Mutating a minibinder against an Aquimarina DUF3887 protein

A phenylalanine on one of the target's helices sits at the heart of this binding site, with hydrophobic neighbors around it and a strand bearing polar side chains alongside. The target is a DUF3887 domain-containing protein from Aquimarina, and the binder is a helical miniprotein of 90 residues.

Target sequence: MKHTLILLFSTVLSMTITAQEADAYKKVTTSFTEHFNQQDAAAIFELYTPETQNDITKEGVAAFVKGCYSQFGKLTQTEFQNTSGKVHTYTATFEKASLSMELLLDDQDKIISIQFDQL

Starting binder: SQAEAELALAEEVQQEIRALKAEMRELREGDNEEEYKRGKRAIREQAEALADEIEEAIEEVEDEDAKTSLKVSLLQLNNFILELGNEENQ

All structures and binding changes described here are computational predictions, not experimental observations.

That phenylalanine is the target's F64. At the start, the binder's third helix lies across it with L75, N79 and L82, while binder Q76 and E83 form hydrogen bonds to the target strand running from I112 to D117. Each variant is compared with the reference, meaning the best design so far, which is initially the starting binder.

The N89T mutant should bind the target about as well as the reference. Binder N89 lies in the C-terminal loop, where it rests against target D55 and hydrogen-bonds to the backbone of N54. Threonine keeps the D55 contact but loses the bond, apparently at little cost. The reference stays.

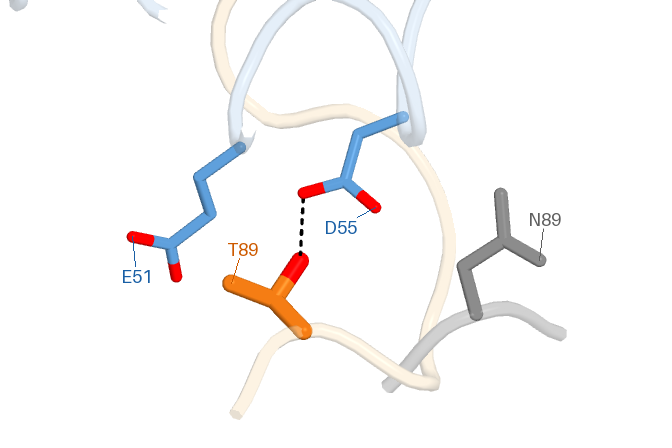
N89T near target E51 and D55, with the old binder overlaid on the new pose, the old side chain in gray, the new one in orange and target residues in blue. The close-ups each come from a single predicted structure, whose polar contacts are dashed; the text follows the consensus of the predictions, so the two can differ.

For N89S, predicted target engagement is comparable to the reference, which again stays. Serine also touches target D55 without bonding to N54. A bond this near the chain's end probably competes with water and adds little.

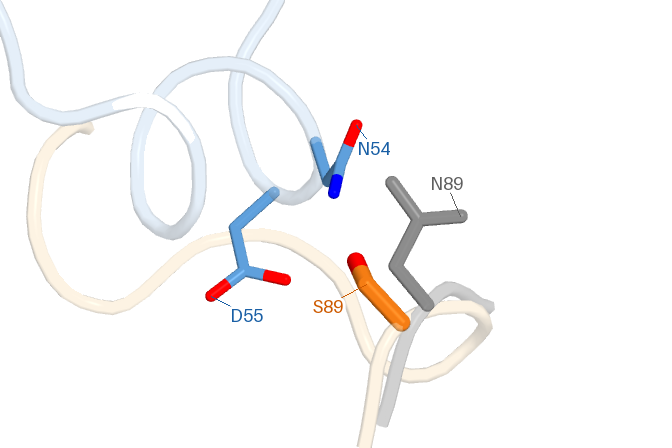
N89S beside target N54 and D55.

Introducing N89H leaves the predicted affinity about the same. Histidine preserves the bond to the target's N54 backbone and lies against both N54 and D55. Neither keeping that bond nor losing it makes a clear difference, and asparagine is retained.

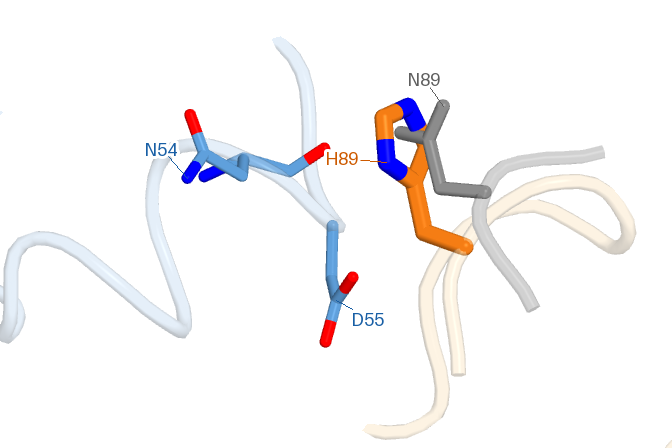
N89H with target N54 and D55.

The E83S variant brings no predicted gain or loss. Binder E83, late in the third helix, hydrogen-bonds to target Q115, whereas the shorter serine makes no lasting contact. The bond seems dispensable in this background, and the reference keeps its glutamate.

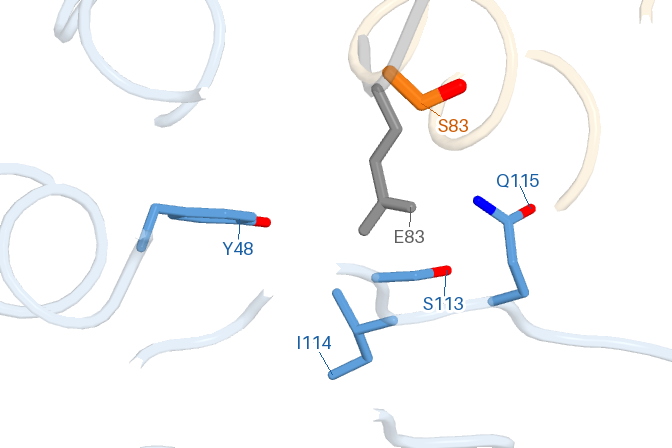
E83S facing target Y48, S113, I114 and Q115.

The L74E mutant should bind more tightly than the reference, and takes its place. Binder L74, in the third helix, only grazes target Q71, and glutamate has no persistent partner there. Elsewhere, K21 in the binder's first helix gains a hydrogen bond to target Q115. A charged side chain may suit this peripheral position better than leucine, but the local contacts do not explain the gain.

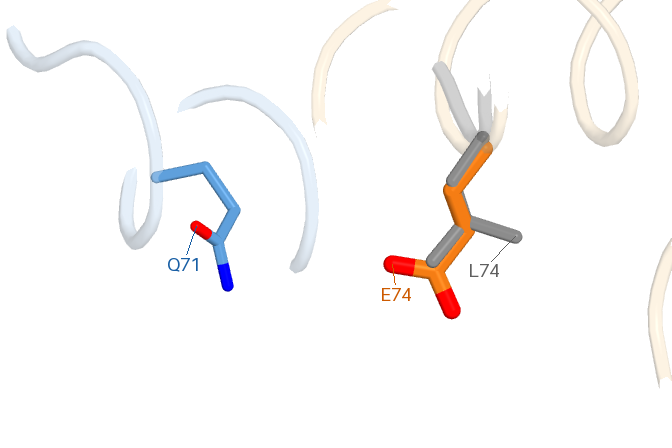
L74E near target Q71.

With L75P, predicted engagement is reduced, so the mutation is discarded. Binder L75 reaches into a hydrophobic patch formed by target F64, C68, F72, L99 and F116. Proline touches only F72, and binder V72 also loses target L99. Lost nonpolar surface is one likely cause. Another is that proline lacks the backbone NH needed in the middle of a helix.

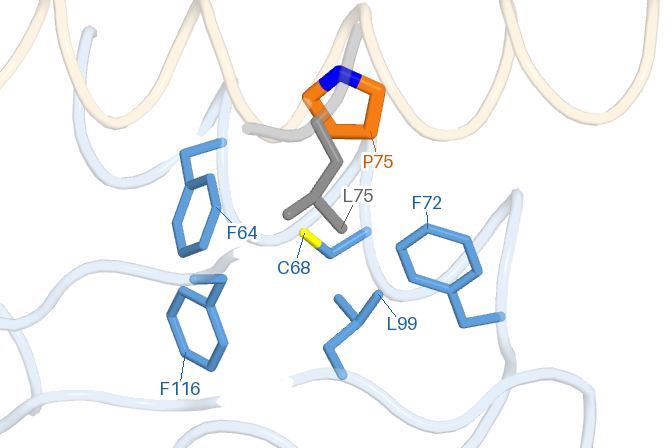
L75P among target F64, C68, F72, L99 and F116.

Introducing N79F raises the predicted affinity, and the reference becomes L74E+N79F. In the previous reference, binder N79 touches target F64 and F116 and hydrogen-bonds to Q115. Phenylalanine gives up that bond and settles against F64 and I114, nonpolar neighbors that plausibly favor a ring over an amide.

The surroundings adjust too. Binder L75 trades target F72 and L99 for G67. In the first helix, binder K21 meets target D117 and R25 forms a salt bridge with target E102.

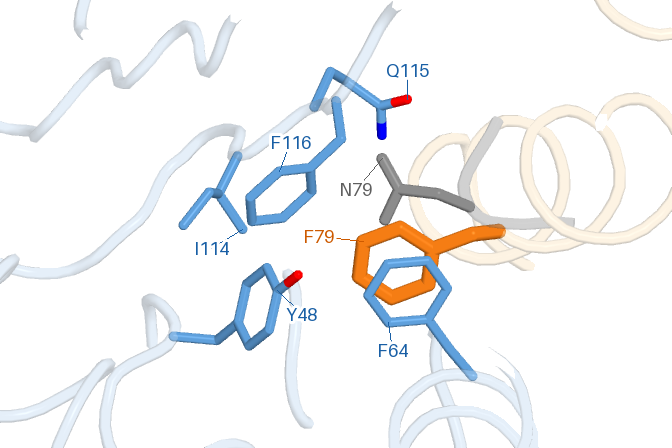
N79F amid target Y48, F64, I114, Q115 and F116.

The F79H variant is predicted to bind far more weakly and is dropped. Histidine still touches target F64 but loses I114. The binder also moves on the target, with Q14 losing target Q118 and K21 losing its bond to the F116 backbone. A flat ring alone seems insufficient here, perhaps because histidine is smaller and its polar nitrogens are costly to bury.

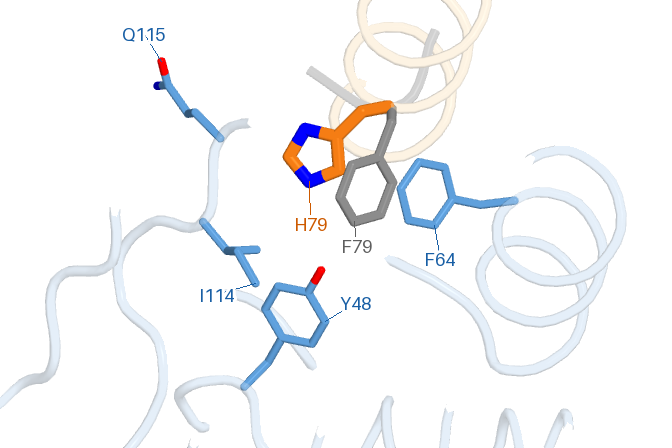
F79H with target Y48, F64, I114 and Q115.

The R18L mutant should bind much less tightly than the reference, so it is set aside. Binder R18, in the first helix, only brushes target D117 and Q118, and leucine makes no stable contact. Yet binder K21 loses contacts with Q115 and D117, and the salt bridge from R25 to target E102 disappears. A positive charge near the acidic D117 may help position this helix even without close contact.

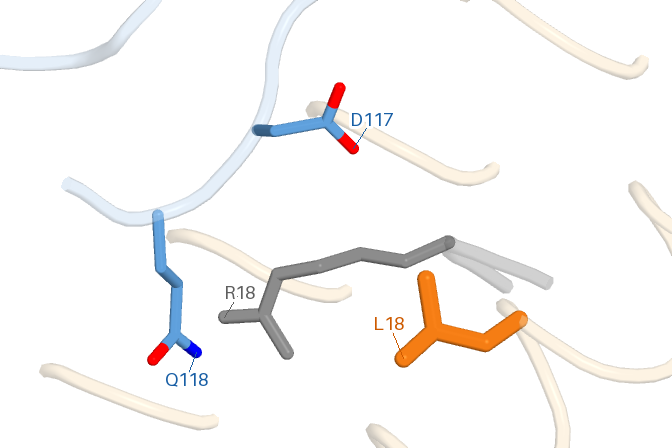
R18L near target D117 and Q118.

For K21M, predicted engagement is sharply reduced, and lysine stays. Binder K21 hydrogen-bonds to target Q115 and the F116 backbone, and forms a salt bridge with D117. Methionine has similar reach but no charged amino group, and merely leans on Q115. Binder R18 takes up a salt bridge to D117, but this apparently cannot replace the lysine's network.

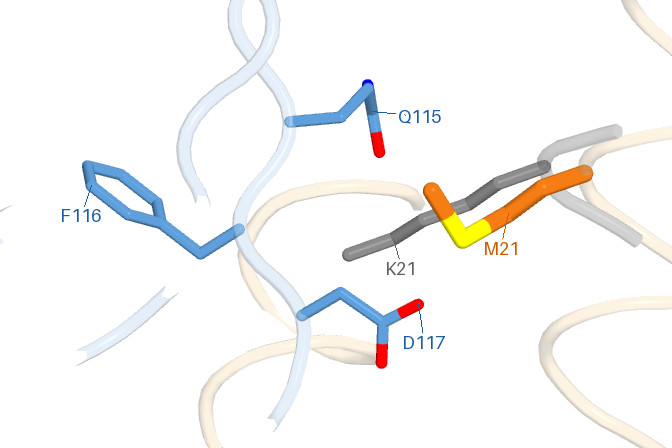
K21M against target Q115, F116 and D117.

Introducing N89P lowers the predicted affinity greatly, and it is not carried forward. In this reference, binder N89 hydrogen-bonds to both target D55 and the N54 backbone. Proline loses steady contact altogether, and the distant salt bridge from binder K21 to target D117 goes too. Since threonine, serine and histidine are tolerated in the starting design, proline's constrained backbone is a plausible cause, though the backgrounds differ.

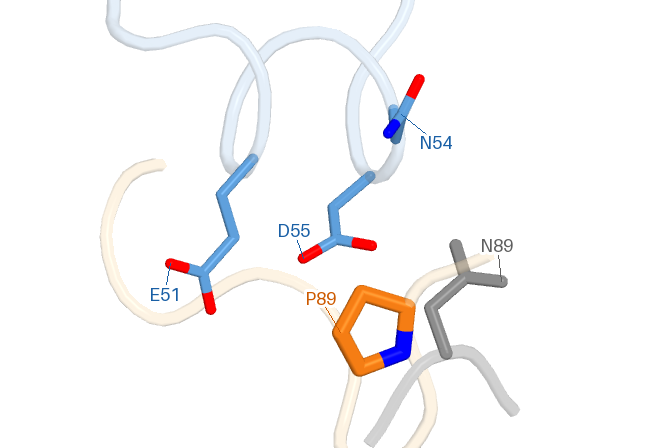
N89P near target E51, N54 and D55.

The R18K variant is predicted to bind better and is kept, making the reference L74E+N79F+R18K. Where arginine only skims the target, lysine lies against D117 and hydrogen-bonds to the backbone of Q118. Unlike leucine, it preserves the positive charge, and its compact tip may fit the end of the target's strand better than arginine's broad one.

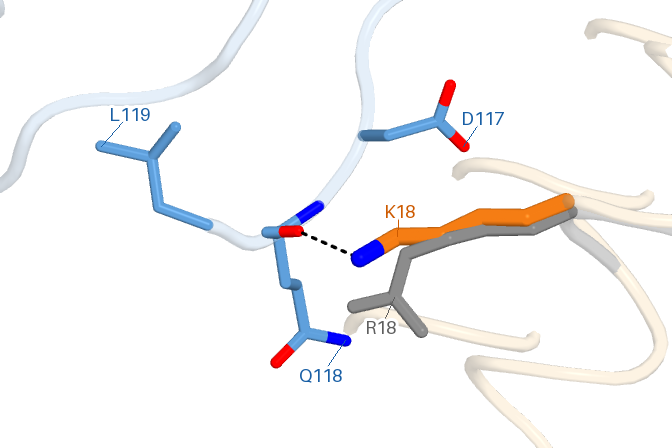
R18K beside target D117, Q118 and L119.

The F79Y mutant should bind far less tightly than the reference, and is rejected. Tyrosine keeps target F64 and I114 and even adds a hydrogen bond to Y48. However, the binder settles in a different position, with K18 losing its contacts with target D117 and Q118, and Q14 losing its bond to Q118. Accommodating the hydroxyl probably costs more than the new bond returns. Of the residues tried at 79, the wholly nonpolar phenylalanine fares best.

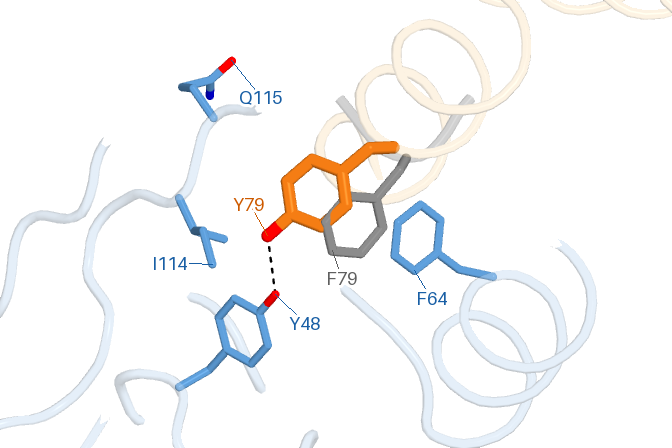
F79Y with target Y48, F64, I114 and Q115.

With L84A, predicted engagement falls steeply, so leucine remains. Neither side chain at this third-helix position makes sustained contact with the target, and direct contacts cannot explain the result. Binder Q14 and K18 nonetheless lose their bonds to target Q118. L84 may support the binder's own fold, keeping its helices aligned for binding.

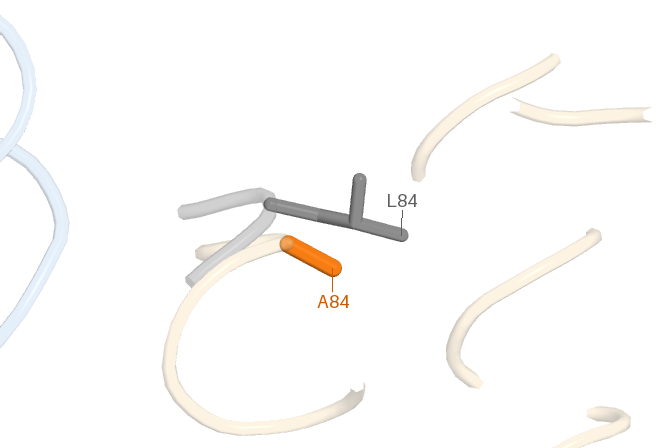
L84A, with no target residue close enough to draw.

Introducing Q76L raises the predicted affinity greatly, giving the new reference L74E+N79F+R18K+Q76L. Although binder Q76 hydrogen-bonds to the target in the starting design, by this stage it only skirts L99 and the stretch from Q115 to Q118. Leucine sits against target F116 and D117. The likely benefit is that an underused polar group gives way to a hydrophobic side chain that covers the aromatic F116.

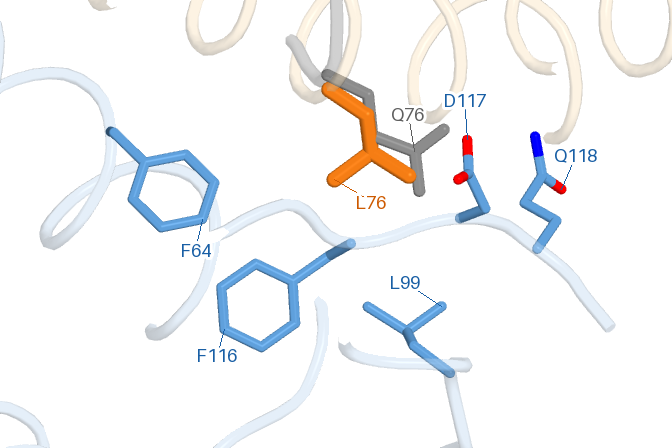
Q76L among target F64, L99, F116, D117 and Q118.

The L82Q variant is predicted to be neither better nor worse, and the reference stands. Binder L82, late in the third helix, touches target I56, G60 and V61. Glutamine keeps I56 and G60, loses V61 and hydrogen-bonds to the T57 backbone. Meanwhile, binder K40 gains a salt bridge with target D55, and binder E83 loses target Y48. These exchanges seem to balance.

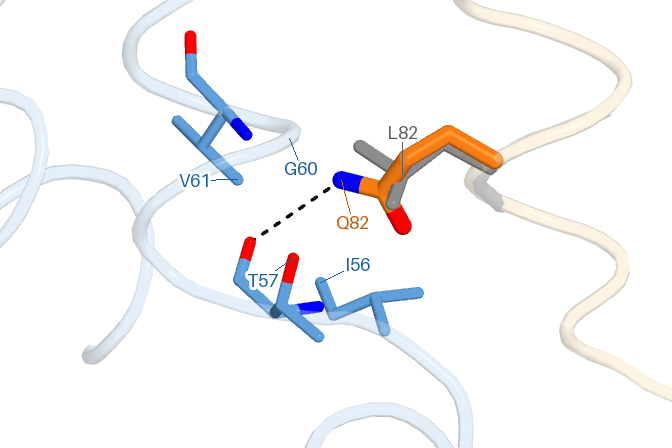
L82Q next to target I56, T57, G60 and V61.

The best design overall is therefore L74E+N79F+R18K+Q76L. It is predicted to bind far better than the starting binder, and its interface is modelled with confidence.

Final binder: SQAEAELALAEEVQQEIKALKAEMRELREGDNEEEYKRGKRAIREQAEALADEIEEAIEEVEDEDAKTSLKVSELLLNFFILELGNEENQ

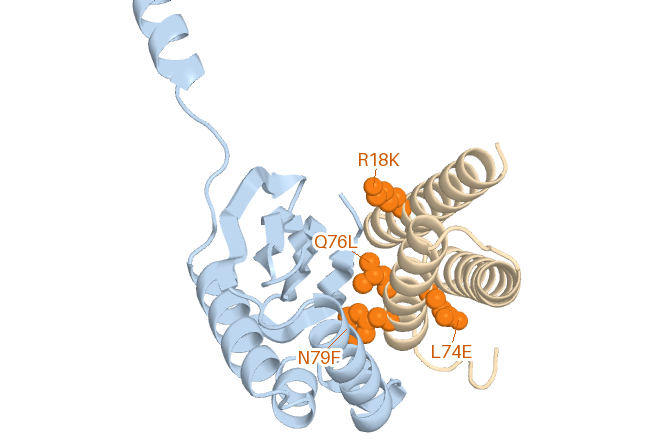
The whole final complex, with the target in pale blue, the binder in pale orange and side chains that differ from the start as orange spheres.

Against this target, the predictions favor a hydrophobic center on the binder's third helix. That means leucine at 75 against target F64, G67 and C68, leucine at 76 against F116, and phenylalanine at 79 against F64 and I114. They also favor positive charge along the first helix, with lysines at 18 and 21 engaging target D117 and the nearby backbone. Binder R25 adds a salt bridge to target E102, although its contribution is not tested separately.

The margins appear more forgiving. Binder position 74 does better with glutamate than leucine, 82 accepts leucine or glutamine, and 89 accepts several polar residues in the starting design. Serine is tolerated at 83 early on, but in the final model E83 bonds to target Y48, S113, Q115 and the I114 backbone, so that tolerance may not carry over.

The predictions disfavor proline at binder positions 75 and 89, polar rings at 79, nonpolar replacements for the charges at 18 and 21, and trimming L84 to alanine. Overall, they favor designs that cover the target's hydrophobic patch while keeping the first helix's charges in place along its strand.